# Substitutions in a minibinder against a Pif1-like 2B domain protein

The target is a DNA helicase Pif1-like 2B domain-containing protein from Poales, possibly shown as a single domain: MLIEDVFPSLQANARSREYMSARAILSTKNDHVDDLNDKMISRFPGEEKLYHSFDSIEDDLQNNYTIDFLNSITPNGLPPHVLKLKVNCPVILLRNLDPHNGLCNGTRLMIRAFQDNAIDAEIVGGQHAGKRVFIPRIPMSPSEDISLPFELKRKQFPIRLSFAMTINKLM

The starting design is an 85-residue minibinder: SDRNKAQGAWDQAVAGALIPYMQEELKTADAEDKKLLEEMITILKGILKIINDTDGPLSDAQVAEIAKKFAVVRKLLEKYLDRNQ

Folding the sequences together gives this model.
């Protein structure tokens, strides 16, 4: 057995652990941003609108996870189970819904009106600024960077509050 | 322009929400946190003043100035949040 054959494997494992640690640190900072955004929306003027997600697990034949548990988590890149919004609050789009028409991951939106199954929003910035769009609920899964022991599916509006943005996102 | 009008509304909503949040945080802040919060509040009030003193859409120069001010606030807010974890 060559020493070279062992060292590459050890280095790969060390980098994998460092990668998982960095993801945990980023998740912790995202939790702070989510908590801050929740505090700020509570003080923001206007009537509150709550939108609940519909969560499920693909192929959970043993029923190992309750709906209450699934509703309690917010993996990076997913909206929360309870999306708390107000008219005129700022949000960021989390998925590429219609890039040709300005609806990309990271697109900034101002909430303008609420419907039962759609959000009327106005695009902020870029060549589509000022355009009114309707945002639907879509099914979403956590990114491949998030390692969960189950395959979560969350059907929710693909937006999050953006009063406090993360350090690794657009200004 | 429509872009700068929308950007101004965005900036107003963000700054207008951050100020009352930070004013509440001041009630229990230690001396170092108080300095951070007061500096951020001052910058945010300056942003609102630019927006409120402008008739119509912001100029491109005003949008850029506000973006620079928000960048400073973001750095201070990250420091504040890191201290209070």
């Amino acid at each position: 057995m060559l020493i070279e054959d062992v060292f590459p494997s050890l280095q790969a494992n060390a980098r994998s652990r460092e990668y998982m640690s960095a993801r945990a640190i980023l998740s912790t900072k995202n939790d702070h941003v989510d908590d801050l955004n929740d505090k700020m929306i509570s003080r923001f003027p206007g009537e509150e609108k709550l939108y609940h997600s519909f969560d499920s697990i693909e192929d959970d034949l043993q029923n190992n996870y309750t709906i209450d548990f699934l509703n309690s988590i917010t993996p990076n890149g997913l909206p929360p189970h309870v999306l708390k919004l107000k008219v005129n609050c700022p949000v960021i789009l989390l998925r590429n819904l219609d890039p040709h028409n300005g609806l990309c991951n990271g697109t900034r939106l101002m909430i303008r009106a609420f419907q039962d199954n759609a959000i009327d929003a106005e695009i902020v910035g870029g060549q589509h600024a000022g355009k009114r769009v309707f945002i639907p609920r879509i099914p979403m899964s956590p990114s491949e960077d998030i390692s969960l022991p189950f395959e979560l599916k969350r059907k929710q509006f693909p937006i999050r509050l953006s009063f406090a943005m993360t350090i690794n996102k657009l200004m | 322009s429509d872009r700068n009008k929308a950007q101004g509304a965005w900036d107003q909503a963000v700054a207008g929400a951050l100020i009352p949040y930070m004013q509440e945080e001041l009630k229990t802040a230690d001396a170092e946190d108080k300095k951070l919060l007061e500096e951020m509040i001052t910058i945010l009030k300056g942003i609102l003043k630019i927006i409120n003193d402008t008739d119509g859409p912001l100029s491109d120069a005003q949008v850029a100035e506000i973006a620079k001010k928000f960048a400073v606030v973001r750095k201070l807010l990250e420091k504040y949040l890191d201290r209070n974890q």

Binder helix 1 lies across target strand residues, including Pro90, Arg108 and Met110, and the loop residue Val124. It continues to a helical surface bearing the target's Leu36, Lys39 and Met40, while binder helix 3 meets the target around Leu36 and Ile167. All structures and outcomes here are computed, with no affinity measurements behind them. Each trial is compared with the incumbent, the best design so far.

## Trial 1

What does W10V do in helix 1?

Prediction: The variant ranks worse and is set aside. Binder Trp10 rests against a broad target patch including Pro90, Arg108, Met110 and Val124, whereas the valine variant cannot be placed reliably. Valine is probably too small to cover this surface.

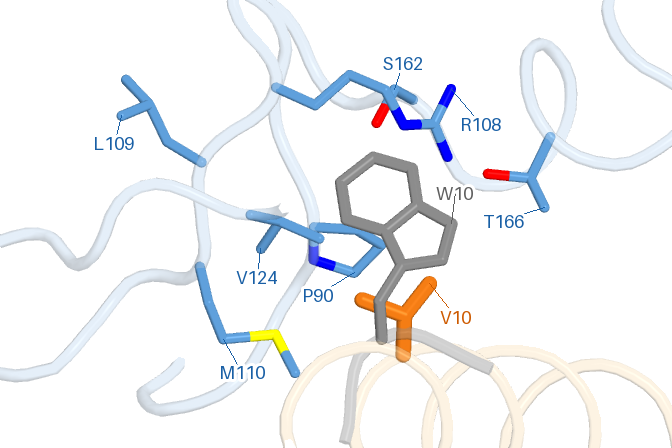
W10V, with the old side chain gray, the new one orange, and target residues including Pro90, Met110 and Val124 blue. Dashes in these pictures mark polar contacts in a single prediction; the description keeps to bonds found in a majority of the models.

## Trial 2

How does V14Q, a turn further along, fare?

Prediction: It is expected to hurt, so Val14 stays. The valine touches the target's Pro90, and with glutamine the binding mode becomes uncertain. A longer, polar side chain may be a poor partner for the nonpolar proline ring.

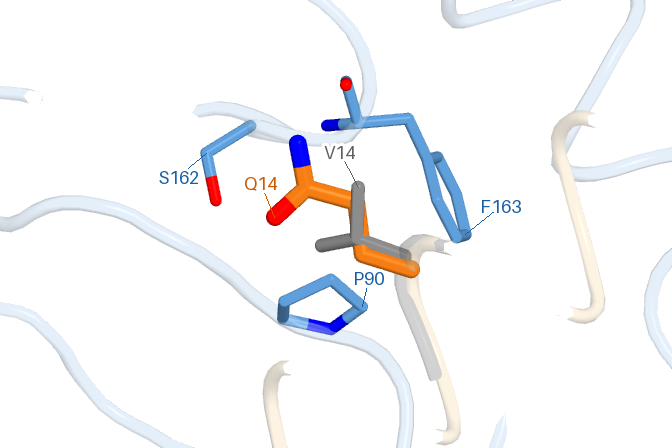
V14Q laid onto the earlier pose, beside target Pro90, Ser162 and Phe163.

## Trial 3

What follows when A13S adds a hydroxyl to helix 1?

Prediction: The variant comes out behind, and Ala13 remains. Its methyl group sits against target Phe44, while serine yields no dependable model of the complex. Burying a hydroxyl beside an aromatic ring may cost favorable interactions with water.

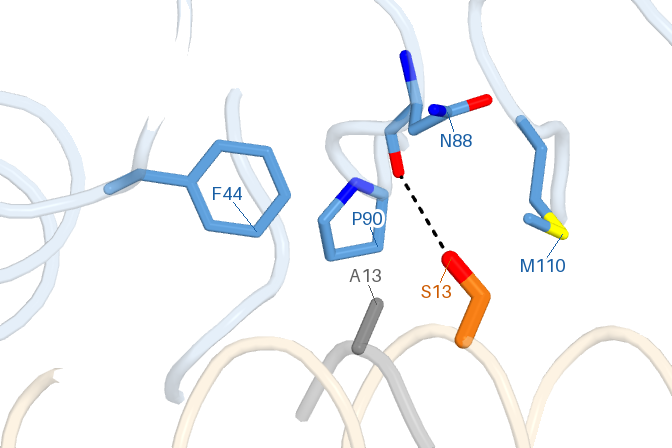
A13S with target Phe44, Asn88, Pro90 and Met110.

## Trial 4

How does A71I in helix 3 compare?

Prediction: It ranks about the same and is not kept. Neither alanine nor isoleucine makes a consistent target contact here, so the extra hydrophobic bulk apparently has nothing to engage.

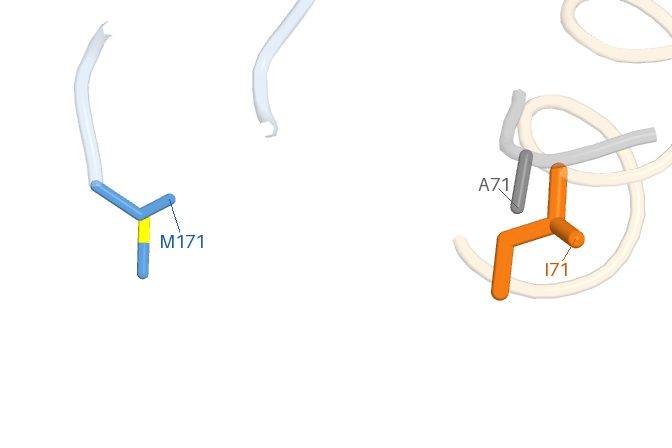
A71I with target Met171.

## Trial 5

What happens when A9E puts a negative charge on helix 1?

Prediction: The substitution is predicted to boost binding greatly, and the variant becomes the incumbent. Binder Ala9 only grazes target Met110, but Glu9 forms a salt bridge with target Arg112. That attraction seems to outweigh the nearby negative charge of target Glu122. Binder Ala17 also gains contact with target Met40.

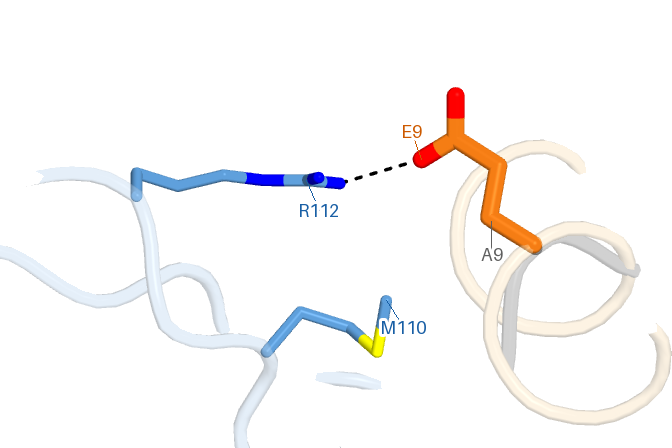
A9E with target Met110 and Arg112.

## Trial 6

What does E9V do at the same position?

Prediction: It is computed to be unfavorable, so Glu9 is retained. Valine leans against target Met110 but gives up the salt bridge to Arg112, and binder Leu81 loses contact with target His32. The charge pair appears to be worth more than nonpolar contact here.

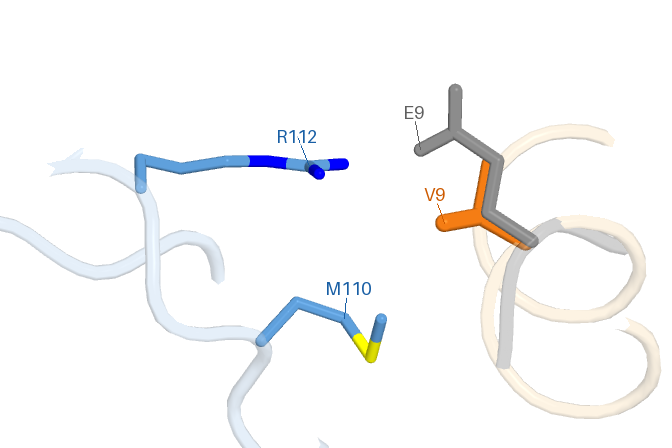
E9V with target Met110 and Arg112.

## Trial 7

Where does A67V in helix 3 rank?

Prediction: It is about level with the incumbent, which stands. Binder Ala67 brushes target Leu170, while valine has no lasting contact. Elsewhere, binder Arg74 gains contact with Leu170, and binder Ala6 and Leu81 part from target Val124 and His32, respectively, with little apparent net effect.

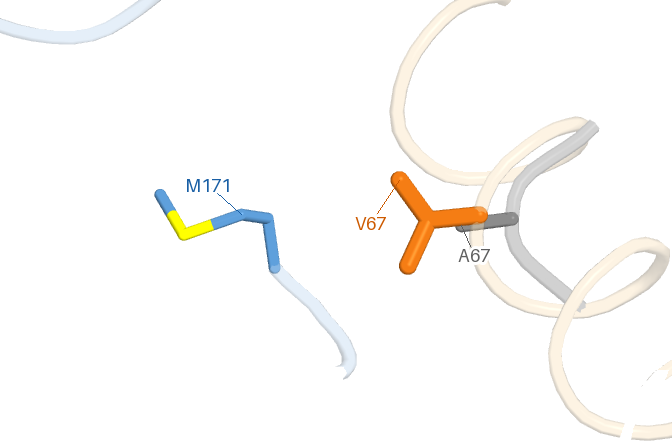
A67V with target Met171.

## Trial 8

What is the effect of Y21Q, late in helix 1?

Prediction: The variant ranks far worse and is dropped. Binder Tyr21 lies against Leu36, Lys39 and Met40 on a target helix, and with glutamine no reliable arrangement emerges. The ring probably covers these side chains, including the lysine's hydrocarbon stem, as a flexible amide cannot.

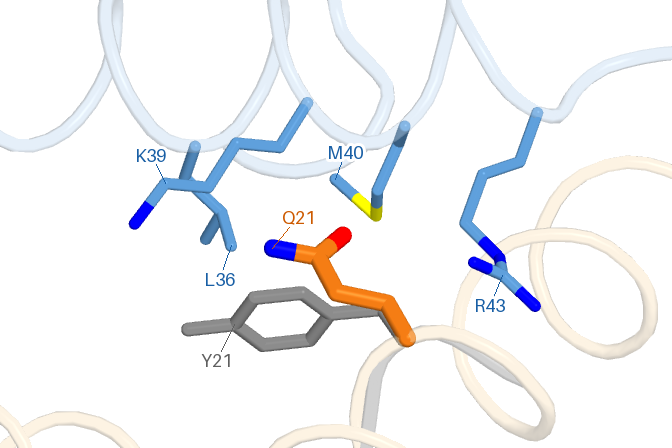
Y21Q laid onto the earlier pose, beside target Leu36, Lys39, Met40 and Arg43.

## Trial 9

How does A6H, early in helix 1, fare?

Prediction: It is predicted to diminish binding and is not adopted. Binder Ala6 touches target Val124. Histidine also reaches target Glu122, Ala129 and Gly130, and hydrogen-bonds to the Gly130 backbone. These added contacts do not explain the setback, though fitting a bulky polar ring here may carry a cost.

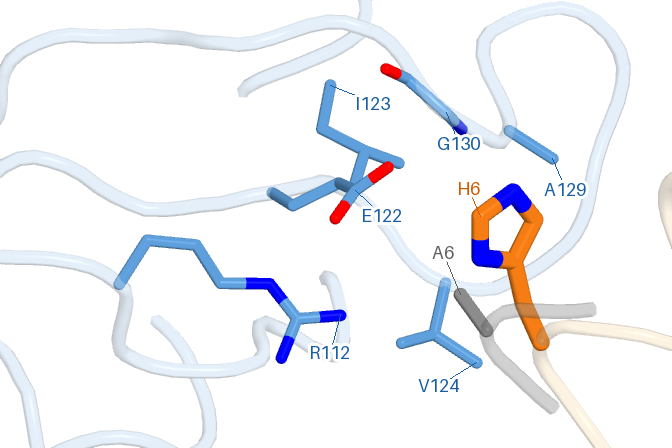
A6H among target residues including Glu122, Val124, Ala129 and Gly130.

## Trial 10

What about A6V at that position?

Prediction: This variant comes out ahead and becomes the incumbent. Valine keeps alanine's contact with target Val124 and adds one with Glu122. A compact nonpolar branch plausibly fills the space better than alanine, without histidine's bulk or polarity.

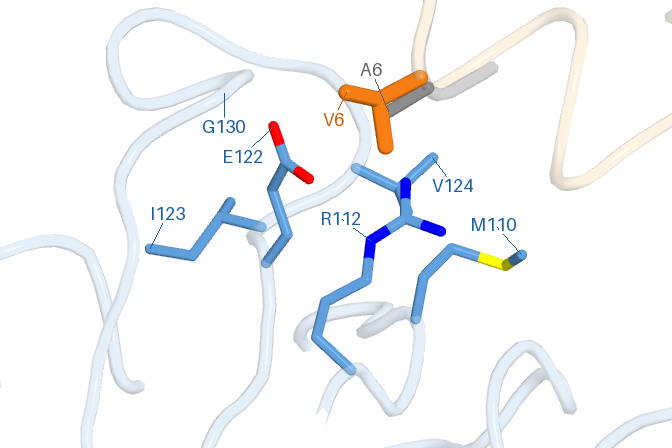
A6V among target residues including Met110, Glu122 and Val124.

## Trial 11

What does I51L do in helix 2?

Prediction: The ranking is essentially unchanged, and Ile51 stays. Neither side chain has a persistent target contact, which fits a conservative exchange away from the interface. Binder Tyr21 picks up contact with target Lys39, to no evident benefit.

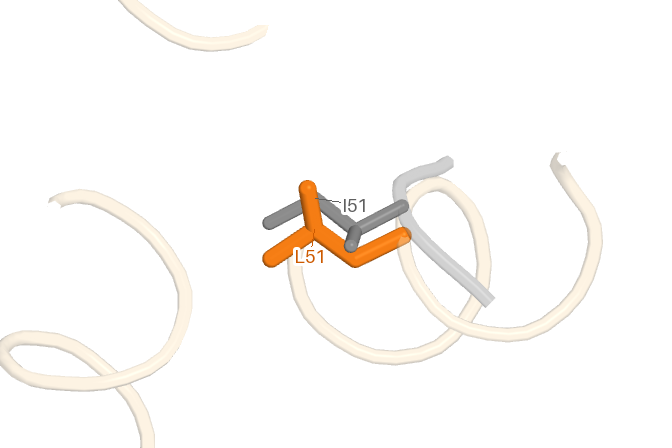
I51L, with no target residue near enough to draw.

## Trial 12

What happens when V14W brings an aromatic ring into helix 1?

Prediction: It is expected to hurt badly, so valine is kept. In the incumbent, Val14 nestles against target Pro90 and Phe163, while the tryptophan variant finds no convincing fit. Together with V14Q, this suggests a space too tight for longer side chains, whether polar or hydrophobic.

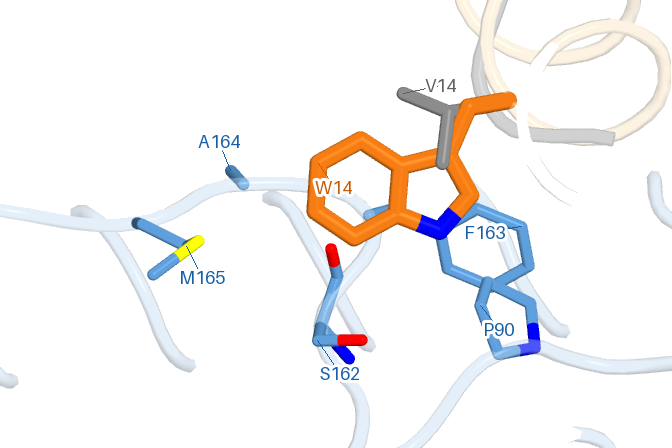
V14W laid onto the earlier pose, near target residues including Pro90, Ser162 and Phe163.

## Trial 13

How does W10Q compare?

Prediction: The variant comes out far behind, and Trp10 remains. Its indole spans target Pro90, Arg108, Met110, Val124 and Ser162, but with glutamine the binder's placement is in doubt. Since neither valine nor glutamine stands in for it, both size and hydrophobic surface probably matter.

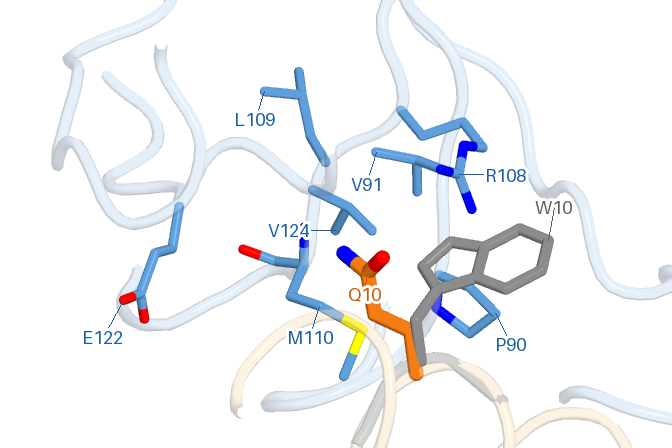
W10Q laid onto the earlier pose, near target residues including Pro90, Arg108, Met110 and Val124.

## Trial 14

What does a carboxylate introduced by V6E do?

Prediction: It is computed to be unfavorable, leaving Val6 in place. Like valine, glutamate touches target Glu122 and Val124, and it also reaches Gly130, while binder Ala13 gains contact with target Pro90. However, its charge sits close to that of Glu122. Unlike binder Glu9, it has no salt bridge to offset the likely repulsion.

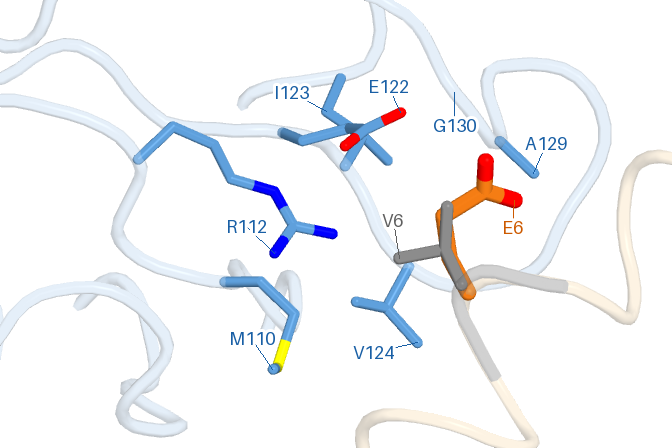
V6E among target residues including Glu122, Val124 and Gly130.

## Trial 15

What comes of exchanging one positive residue for another with K5R?

Prediction: The variant ranks better and takes over as incumbent. Binder Lys5 has no stable target contact, whereas Arg5 forms a salt bridge with target Glu122, despite the positive target Arg112 nearby. Arginine's reach and broad charged group may make that pairing possible.

Other contacts shift and may contribute. Binder Trp10 and Val14 gain target Thr166, and Val14 loses Pro90. Target Ile167 gains contact with binder Leu18 and loses it with Glu78.

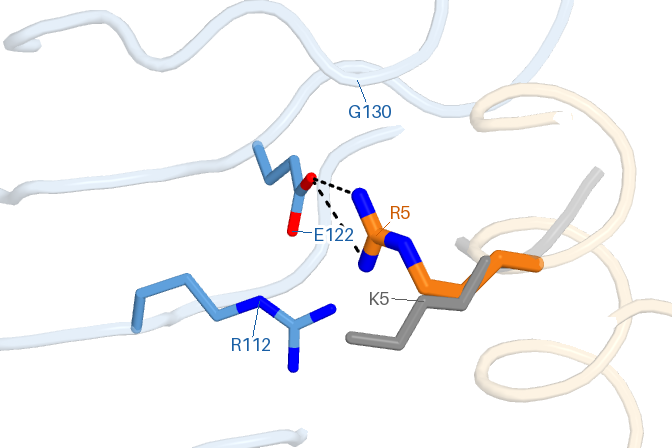
K5R with target Arg112, Glu122 and Gly130.

## Trial 16

How does Q7W in helix 1 fare?

Prediction: It is predicted to diminish binding, so Gln7 stays. The glutamine hydrogen-bonds to target Arg108. Tryptophan instead lies against target Tyr19, Met20, Arg23, Arg108, Val124 and Gly125, and the binder shifts.

Binder Asp11 gains a salt bridge to target Arg23, and binder Val14 meets target Ile25. Meanwhile, binder Trp10 and Val14 lose target Thr166, and Leu18 loses target Ile167. The new contacts apparently do not repay the lost hydrogen bond and altered seating.

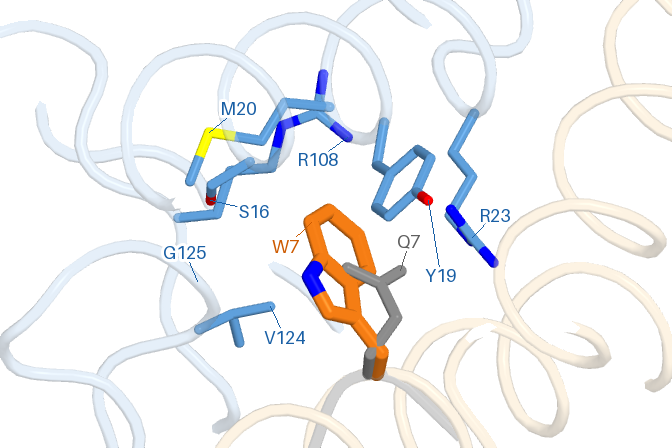
Q7W with the old binder laid onto the new pose, near target residues including Tyr19, Met20, Arg23 and Arg108.

## Trial 17

What is the effect of R5F?

Prediction: It is computed to be strongly unfavorable, and Arg5 is retained. Phenylalanine cannot form arginine's salt bridge to target Glu122, and the complex is no longer modelled reliably. Lysine also lacked that bridge, so a hydrophobic ring in these charged surroundings may bring a further penalty.

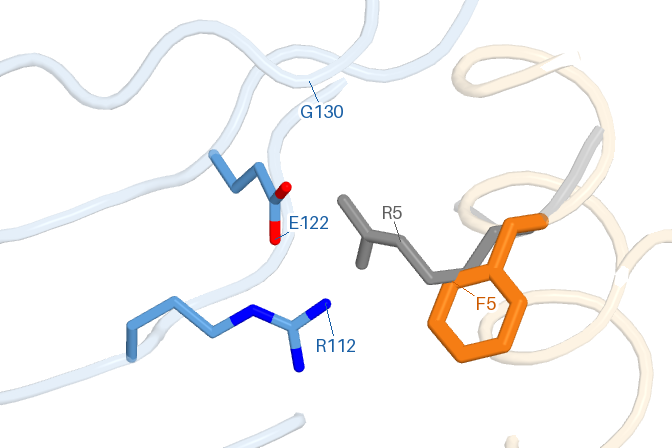
R5F laid onto the earlier pose, beside target Arg112, Glu122 and Gly130.

## What this target wants from a binder

The best design overall carries K5R, A6V and A9E and ranks far better than the start: SDRNRVQGEWDQAVAGALIPYMQEELKTADAEDKKLLEEMITILKGILKIINDTDGPLSDAQVAEIAKKFAVVRKLLEKYLDRNQ

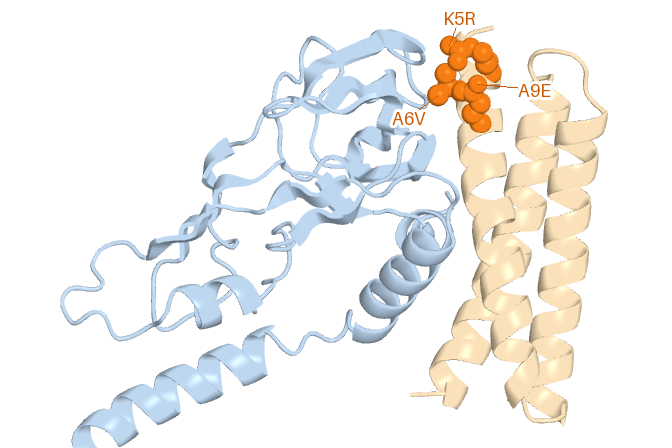
The final complex, with the target pale blue, the binder pale orange, and side chains that differ from the start as orange spheres.

The predictions favor an interface carried by a largely hydrophobic face of binder helix 1. It needs large aromatic side chains at Trp10, over the target's Pro90, Met110 and Val124, and at Tyr21, against the target's Leu36, Lys39 and Met40. Small nonpolar side chains are preferred at binder Val6, Ala13 and Val14.

Beside that face, the predictions favor complementary charges: binder Glu9 with target Arg112, the largest single gain, and binder Arg5 with target Glu122. They also favor keeping binder Gln7, which hydrogen-bonds to target Arg108. The substitutions tried at positions 51, 67 and 71 make little difference.

On these predictions, the things to avoid are shrinking the aromatic residues, putting polar or bulky groups at the small nonpolar positions, and trading salt bridges or the Gln7 hydrogen bond for hydrophobic contact. Touching more of the target is expected to help only when size and charge suit the spot.